Side-chain replacements in a minibinder against the UPF0122 protein DCR62_05325

The starting design was a 69-residue, three-helix minibinder, modelled against the helical face of the UPF0122 protein DCR62_05325 from the Terrabacteria group.

Target sequence: MMNQNLEKKNHYNILYSYYQDLLTEKQKEVFENYYFEDYSLSEISLALKVSRNAIWDLLKKVERNLDNYENKLHLYQKNINLNKQLDLLKKYVNPEGLKIIEKIKEME

Starting binder sequence: PPFVLTLQELAVIKRARGSRRFIRLLRRLLERLSTSDSPVVQAAIGLIREYIRDVEAVDDRLDAVERAA

A model of the two together, with the target as the first chain:
């Protein structure tokens, strides 16, 4: 059985790595507590002295914001596309070209 | 395109799409591939060129905003 919670966390952690600077400080704090530190909504609610419903609403808004930024700017998809092309090109380059591709991929 | 990018969005795009060294390595790769007759290689070259142009356009936009400030 697929673990949908881990898949969802992986998805939003990737988008957060691209778009976190577009979020407010409060949004980042709550996101990181939930997705990085694995605190429950109840634990975050107690720590920040905000109701669980308010924490849940804020997380859903952050998730929507992250999805909307990716739909507008496509930074993750463009990175995937670039890496697909670099991998494909490995078959068409001499050893010096392959060395350049490997250097490029190390910087990612 | 009809949408407007904020300064923060431009900065986020620039950071995500690569450093000057990263772009320089992409250009070196393109130079080595420029004479290939392969349609697969030419398509890849096209996508990489577009990637580079997008980064340079963001740089130009950021420079213009800085000069206007």
């Amino acid at each position: 059985m697929m673990n949908q919670n881990l898949e969802k966390k992986n998805h939003y952690n990737i988008l957060y790595s691209y778009y976190q600077d577009l979020l407010t400080e409060k949004q980042k704090e709550v996101f990181e507590n939930y997705y990085f530190e694995d605190y429950s909504l109840s634990e975050i609610s107690l720590a920040l002295k905000v109701s669980r419903n308010a924490i849940w609403d804020l997380l859903k808004k952050v998730e929507r914001n992250l999805d909307n930024y990716e739909n507008k700017l496509h930074l993750y998809q463009k990175n995937i596309n670039l890496n697909k092309q670099l991998d494909l090109l490995k078959k068409y380059v001499n050893p010096e070209g392959l060395k350049i591709i490997e250097k490029i991929k190390e910087m990612e | 395109p009809p949408f407007v990018l904020t300064l923060q969005e431009l900065a986020v795009i620039k950071r995500a799409r690569g450093s000057r060294r990263f772009i320089r390595l992409l250009r070196r790769l393109l130079e080595r591939l420029s004479t290939s007759d392969s349609p697969v290689v030419q398509a890849a070259i096209g996508l990489i060129r577009e990637y580079i142009r997008d980064v340079e356009a963001v740089d130009d936009r950021l420079d213009a905003v800085e000069r206007a400030a």

All structures and outcomes here were computed, and none was measured. Binder helix 1 lay across the target's Y18, L22, L73 and L75, with salt bridges from binder E9 to target K72 and from binder R15 to target D21. Helix 2 laid F22, L25, L26 and L29 along the target's C-terminal helix, around I104. Helix 3 followed the target from Y92 back to K78, which paired with binder D54. Each trial was compared with the template, meaning the best design so far, which at first was this one.

1. Incorporating L26N+V40W was predicted to reduce affinity sharply, and the template was kept. Binder L26, in helix 2, had rested on target I104, and V40, in helix 3, on target L88 and Y92. The variant could not be placed reliably, so there were no new contacts to inspect. Asparagine is polar for such a greasy site and tryptophan is much larger than valine, so either could have been responsible.

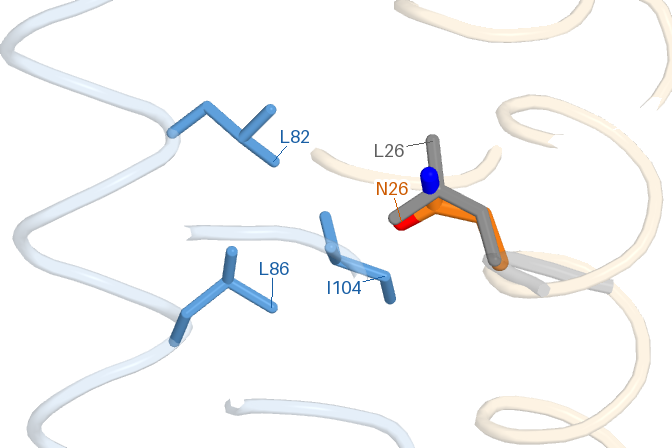
The L26N site near target L82, L86 and I104, with the old side chain gray, the new one orange and target residues blue. In every panel, a dashed line is a polar contact in that particular model; the text follows the consensus of the predictions, so the two can differ.

2. The V12W+V40W variant fell far short of the template in predicted binding and was dropped. Binder V12 had sat against target L22 in the helix 1 patch, and again no dependable pose emerged. Both valine sites may lack room for an indole ring. V40W was common to this trial and the previous one, which made it a suspect, although it was never tested alone.

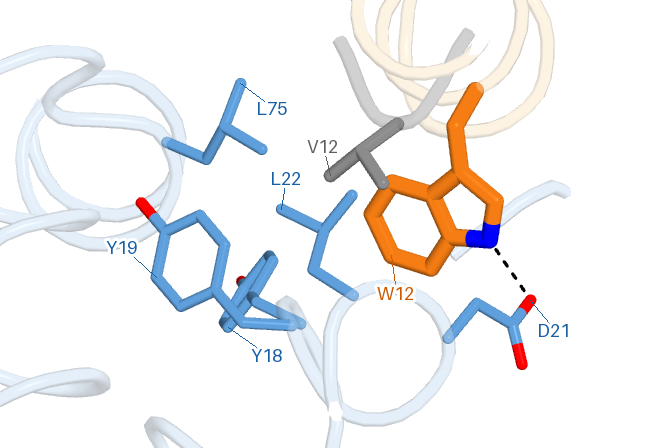
V12W with target Y18, Y19, D21, L22 and L75.

3. In the model, E9P+V12M+L47V looked like a worse binder than the template and was set aside. Neither P9 nor M12 held a steady contact, so the salt bridge to target K72 and their packing on target L22 and L73 were gone. The binder shifted, with its I13 and A16 leaving target L75, while V47 in helix 3 touched target N81 as well as Q85. Proline lacks both the charge and the backbone NH of glutamate, and may have helped to unseat helix 1.

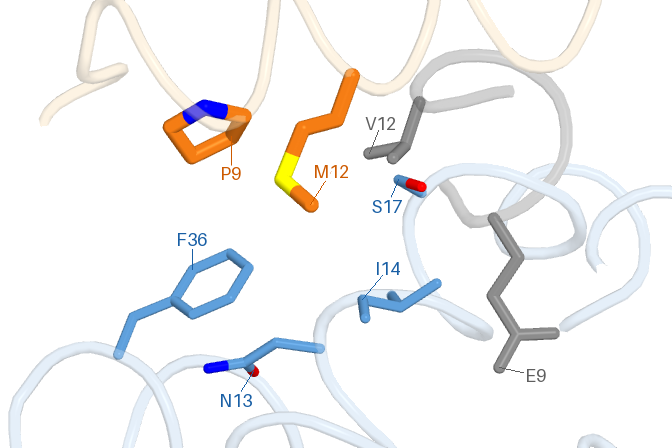
V12M and E9P, with the old binder laid onto the new pose, near target N13, I14, S17 and F36.

4. Set against the template, E9Y+A44M proved far inferior in computed binding and was not retained. Binder Y9 packed on target L22 and Y69 but could not replace the salt bridge to K72. In helix 3, A44 had fitted against target Q85 and L89, whereas methionine reached L88, L89 and Y92. That extra reach evidently did not compensate for a lost charge pair, or was itself a burden where the helices approach closely.

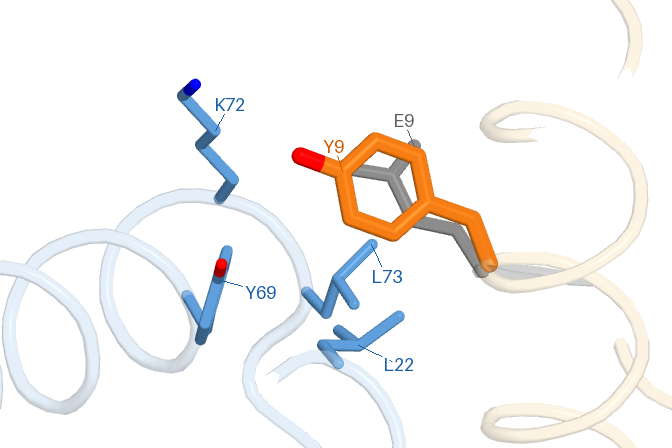
E9Y with target L22, Y69, K72 and L73.

5. Incorporating A44S+L47M was predicted to leave affinity about the same, so the template stayed. Binder S44 preserved alanine's packing on target Q85 and L89 and added a hydrogen bond to Q85. M47 lay on Q85 much as leucine had, and binder I48 joined it there. These conservative replacements seemed to be tolerated, but the new hydrogen bond brought no evident net gain.

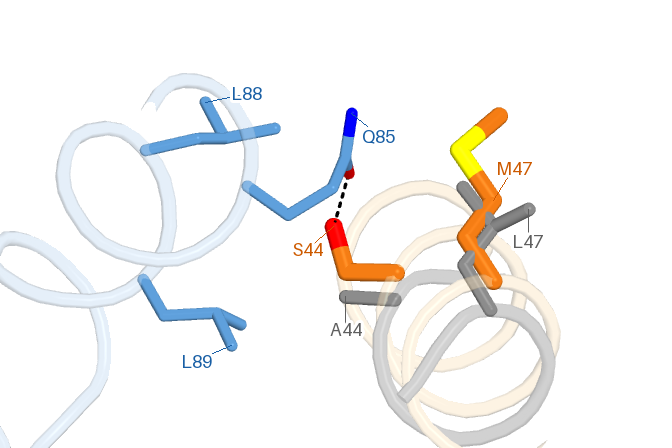
A44S and L47M with target Q85, L88 and L89.

6. The R15L+L29M variant underperformed the template by a wide margin in predicted binding and was discarded. Leucine at binder position 15 only grazed target D21, with which arginine had formed a salt bridge. M29, in helix 2, kept target I101 and I104 and spread onto L86, L89 and I100, while binder R32 lost its hydrogen bond to target N94. Leaving D21 without its partner was a plausible cost, though crowding by methionine could not be excluded.

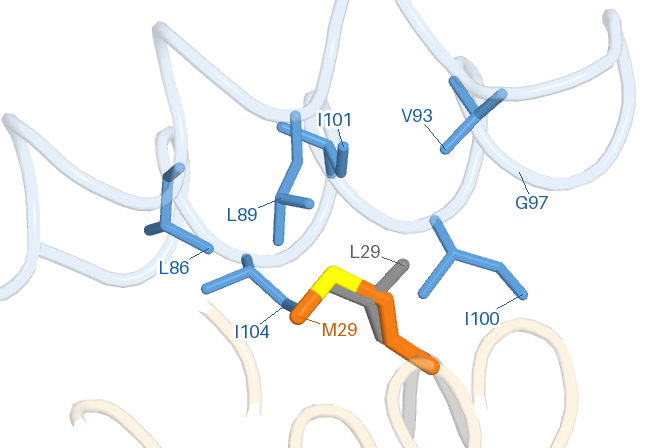
L29M with target L86, L89, V93, G97, I100, I101 and I104.

7. E9L+R15Y looked like a much worse binder than the template in the prediction, and went no further. Both salt bridges of helix 1 were removed: binder L9 found no stable partner, and Y15 lay on target Y18 instead of pairing with D21. Binder I13 also came away from target L73 and L75, and A16 from Y18. The charged residues may therefore have helped to hold the hydrophobic face of this helix in register.

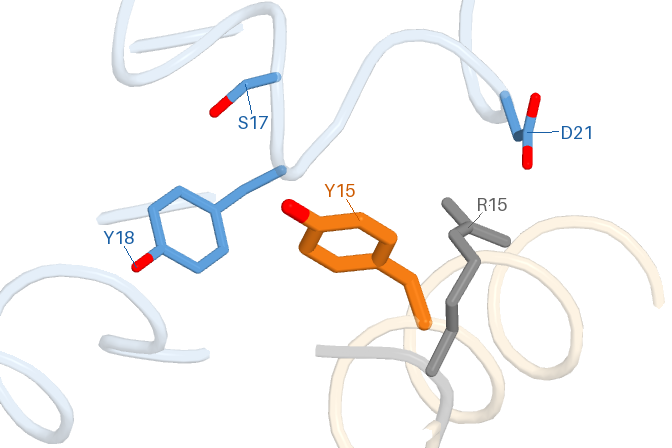
R15Y with target S17, Y18 and D21.

8. When V12P+R21K+L29Y was compared with the template, its modelled binding was far inferior, and it was rejected. The original binder residues had contacted target L22, M107 and the I101/I104 pair, respectively, but the variant had no trustworthy pose. Proline within helix 1 and a bulky, polar-tipped ring in the helix 2 face seemed likelier causes than the mild change to lysine, though their effects could not be separated.

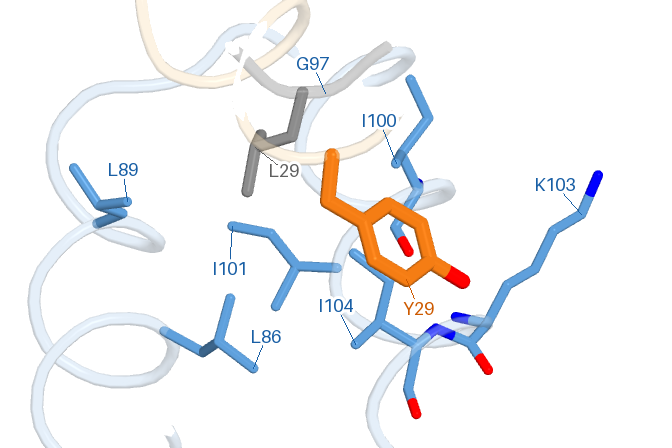
L29Y, with the variant laid onto the earlier design's pose, among target L86, L89, G97, I100, I101, K103 and I104.

9. Incorporating E9A+R28W was expected to reduce affinity, and the template remained. Binder A9 merely brushed target L22 and offered nothing to K72. In helix 2, W28 packed on target I100, which arginine had scarcely reached, but binder R32 lost its contacts with target N94 and E96. Proline, tyrosine, leucine and alanine at position 9 had now all appeared in poorer variants, suggesting that the glutamate mattered, although other replacements always came with them.

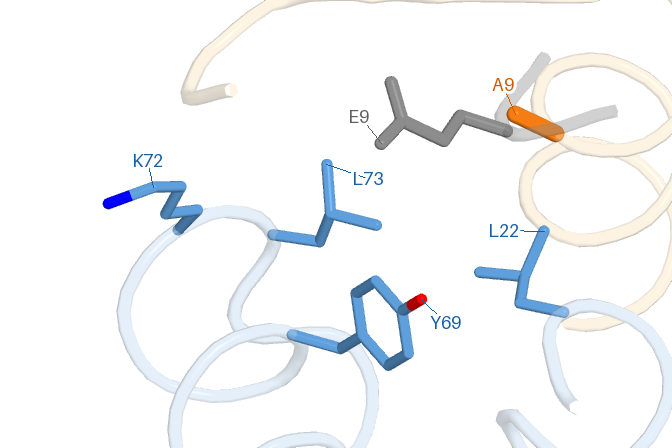
E9A with target L22, Y69, K72 and L73.

10. The V4T+L26I+A44L variant trailed the template in predicted binding and was not adopted. Position 4, in the binder's N-terminal loop, stayed marginal to target K72, and I26 kept leucine's contact with target I104. L44 added target L88 to Q85 and L89, while binder R17 drew away from target L75 and K78. The contacts gave no clear explanation, though a larger residue at 44 had again accompanied a decline.

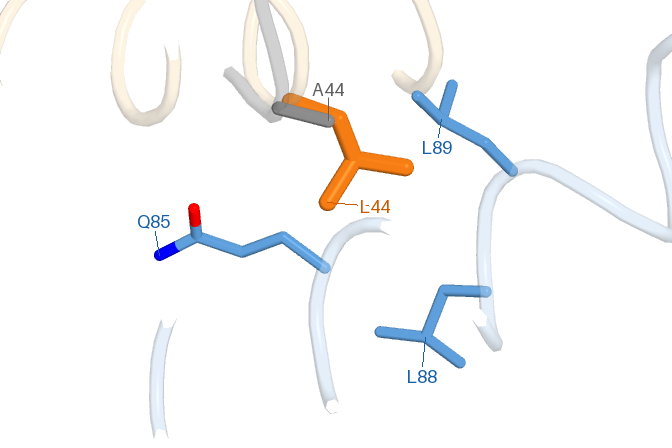
A44L with target Q85, L88 and L89.

11. R21N+F22Y+A44V was modelled as a worse binder than the template and was left behind. Binder N21 still touched target M107, and V44 still touched target Q85 and L89. Y22 retained target L82, I104 and M107 but lost E108. Elsewhere, binder R17 left target L75 and R32 lost its hydrogen bond to target N94. With so little changed locally, the cause was uncertain; a hydroxyl in a largely nonpolar site and a branched side chain at 44 were both candidates.

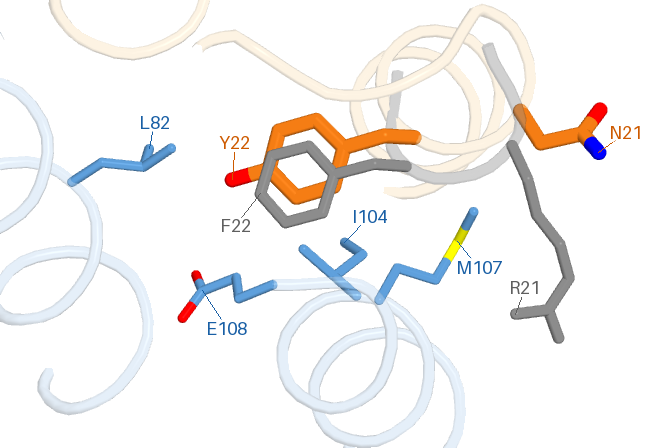
F22Y and R21N with target L82, I104, M107 and E108.

12. Against the template, V12M+I13V+A44N was far inferior in computed binding, and it too was dropped. No reliable pose was obtained. Binder V12 and I13 had together covered target L22, L73 and L75, and lengthening one while shortening the other may have spoiled that fit. Asparagine also put a larger, polar group where A44 had met target L89. Of the replacements at 44, only the small serine had appeared in a variant that held its ground.

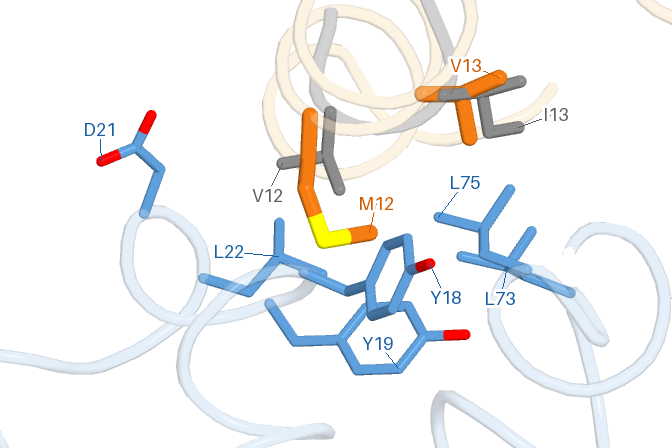
V12M and I13V with target Y18, Y19, D21, L22, L73 and L75.

13. Incorporating F3L+L5H+S19V was predicted to reduce affinity greatly, leaving the template unchanged. All were binder loop positions with little direct contact. L3, like F3, had no steady partner, H5 lost leucine's glancing contact with target K72 and L73, and position 19 moved from the fringe of target M107 to that of Y18. Yet the pose shifted, and binder E9 lost target L22, K72 and L73. The loops may have helped to position helix 1.

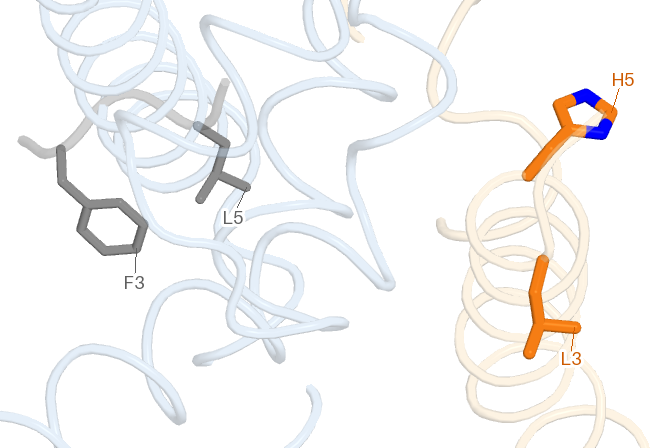
L5H and F3L, with the old binder laid onto the new pose and no target residue near enough to be drawn.

14. The R28E+L47Y+Y51W variant outperformed the template in predicted binding and became the new template. Binder L47 had touched only target Q85, whereas tyrosine packed on N81, L82 and Q85 and hydrogen-bonded to the backbone of K78. One turn along helix 3, W51 extended the old contact with target L82 to K78 and N79. E28, like arginine, hardly met target I100. The gain came despite losing the contacts of binder I13, R32 and D54 with target L73, N94 and K78, respectively. The aromatic pair was the likeliest source, since broad rings can cover both a leucine and the stems of polar side chains, but no replacement was isolated.

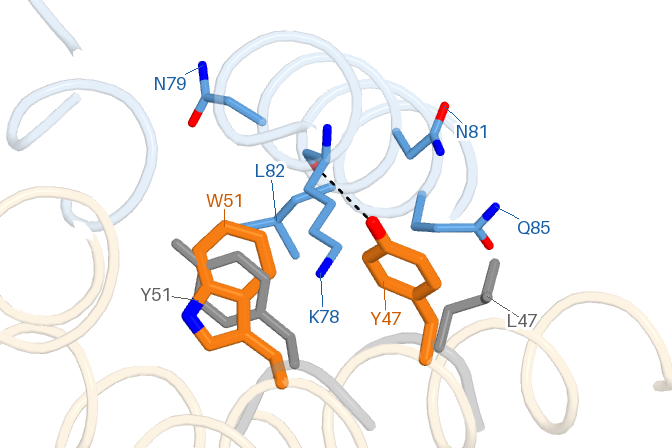
L47Y and Y51W with target K78, N79, N81, L82 and Q85.

15. R17M+F22L looked like a better binder than this new template in the model, and was carried forward in turn. Binder R17 had packed on target L75 and K78, bringing its positive charge close to the lysine's. Methionine kept that packing without the charge, and the salt bridge from binder D54 to K78 returned. Binder L22 held target I104 and M107 but gave up L82, which Y47 and W51 already covered, and binder L29 left I104. Relief of repulsion was an attractive explanation, though the smaller residue at 22 may also have contributed.

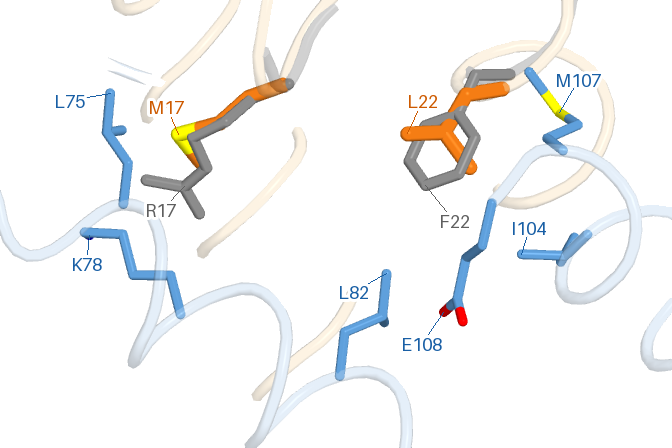
F22L and R17M with target L75, K78, L82, I104, M107 and E108.

16. Compared with the updated template, R15I+L22Y+L25M was inferior in predicted binding and was not kept. Binder Y22 reached target L82 and hydrogen-bonded to E108, and M25 added target M107 to leucine's contacts with I100, K103 and I104. However, binder I15 made no lasting contact, and the salt bridge to target D21 was lost. As in the earlier trials that removed R15, gains elsewhere apparently did not make up for it, although tyrosine at 22 had also appeared in a poorer variant before.

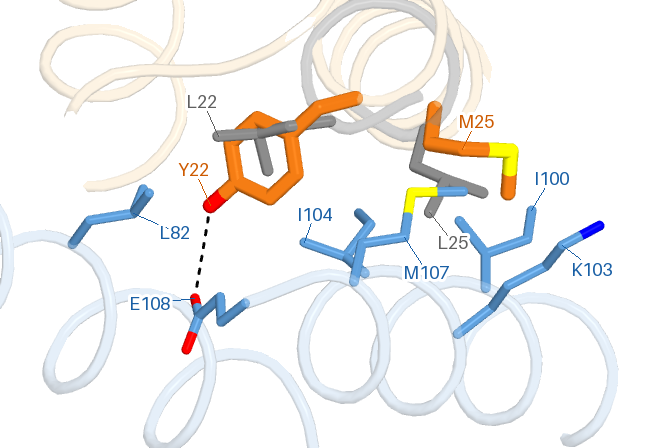
L25M and L22Y with target L82, I100, K103, I104, M107 and E108.

The best design overall came from trial 15 and carried R17M+F22L+R28E+L47Y+Y51W. Its predicted binding was far better than that of the starting design, and its interface was modelled with confidence.

Final binder sequence: PPFVLTLQELAVIKRAMGSRRLIRLLRELLERLSTSDSPVVQAAIGYIREWIRDVEAVDDRLDAVERAA

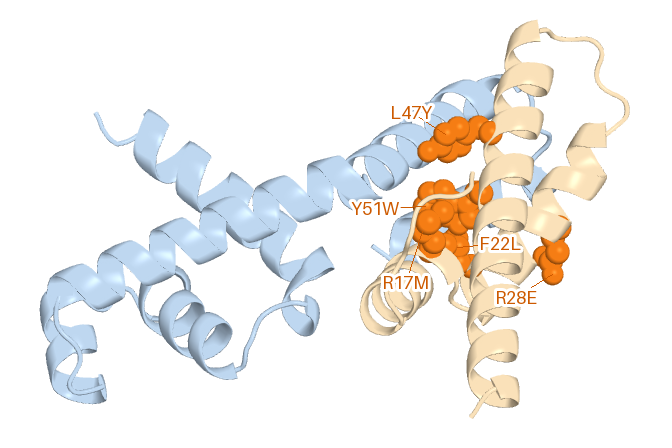
The final complex, with the target pale blue, the binder pale orange and the side chains that differ from the start as orange spheres.

On helix 1, the predictions favored a compact hydrophobic face, with binder V12, I13 and A16 over target Y18, Y19, L22 and L75. They also favored an acid at binder position 9 for target K72 and an arginine at 15 for target D21. Around target K78, they preferred an uncharged methionine at binder position 17, with D54 supplying the opposite charge. On helix 2, binder leucines at 22, 25 and 29 suited the strip formed by target I100, I101, I104 and M107. On helix 3, modest side chains at 40, 41 and 44 suited target L88, L89 and Y92, while large aromatics at 47 and 51 suited the stretch from K78 to Q85.

The predictions disfavored variants that removed either helix 1 salt bridge, put proline in that helix, added bulk at binder positions 12, 29, 40 or 44, or remodelled the loops flanking helix 1. Because replacements always came in groups, these preferences remain inferences, and extra contacts alone were a poor guide to predicted binding.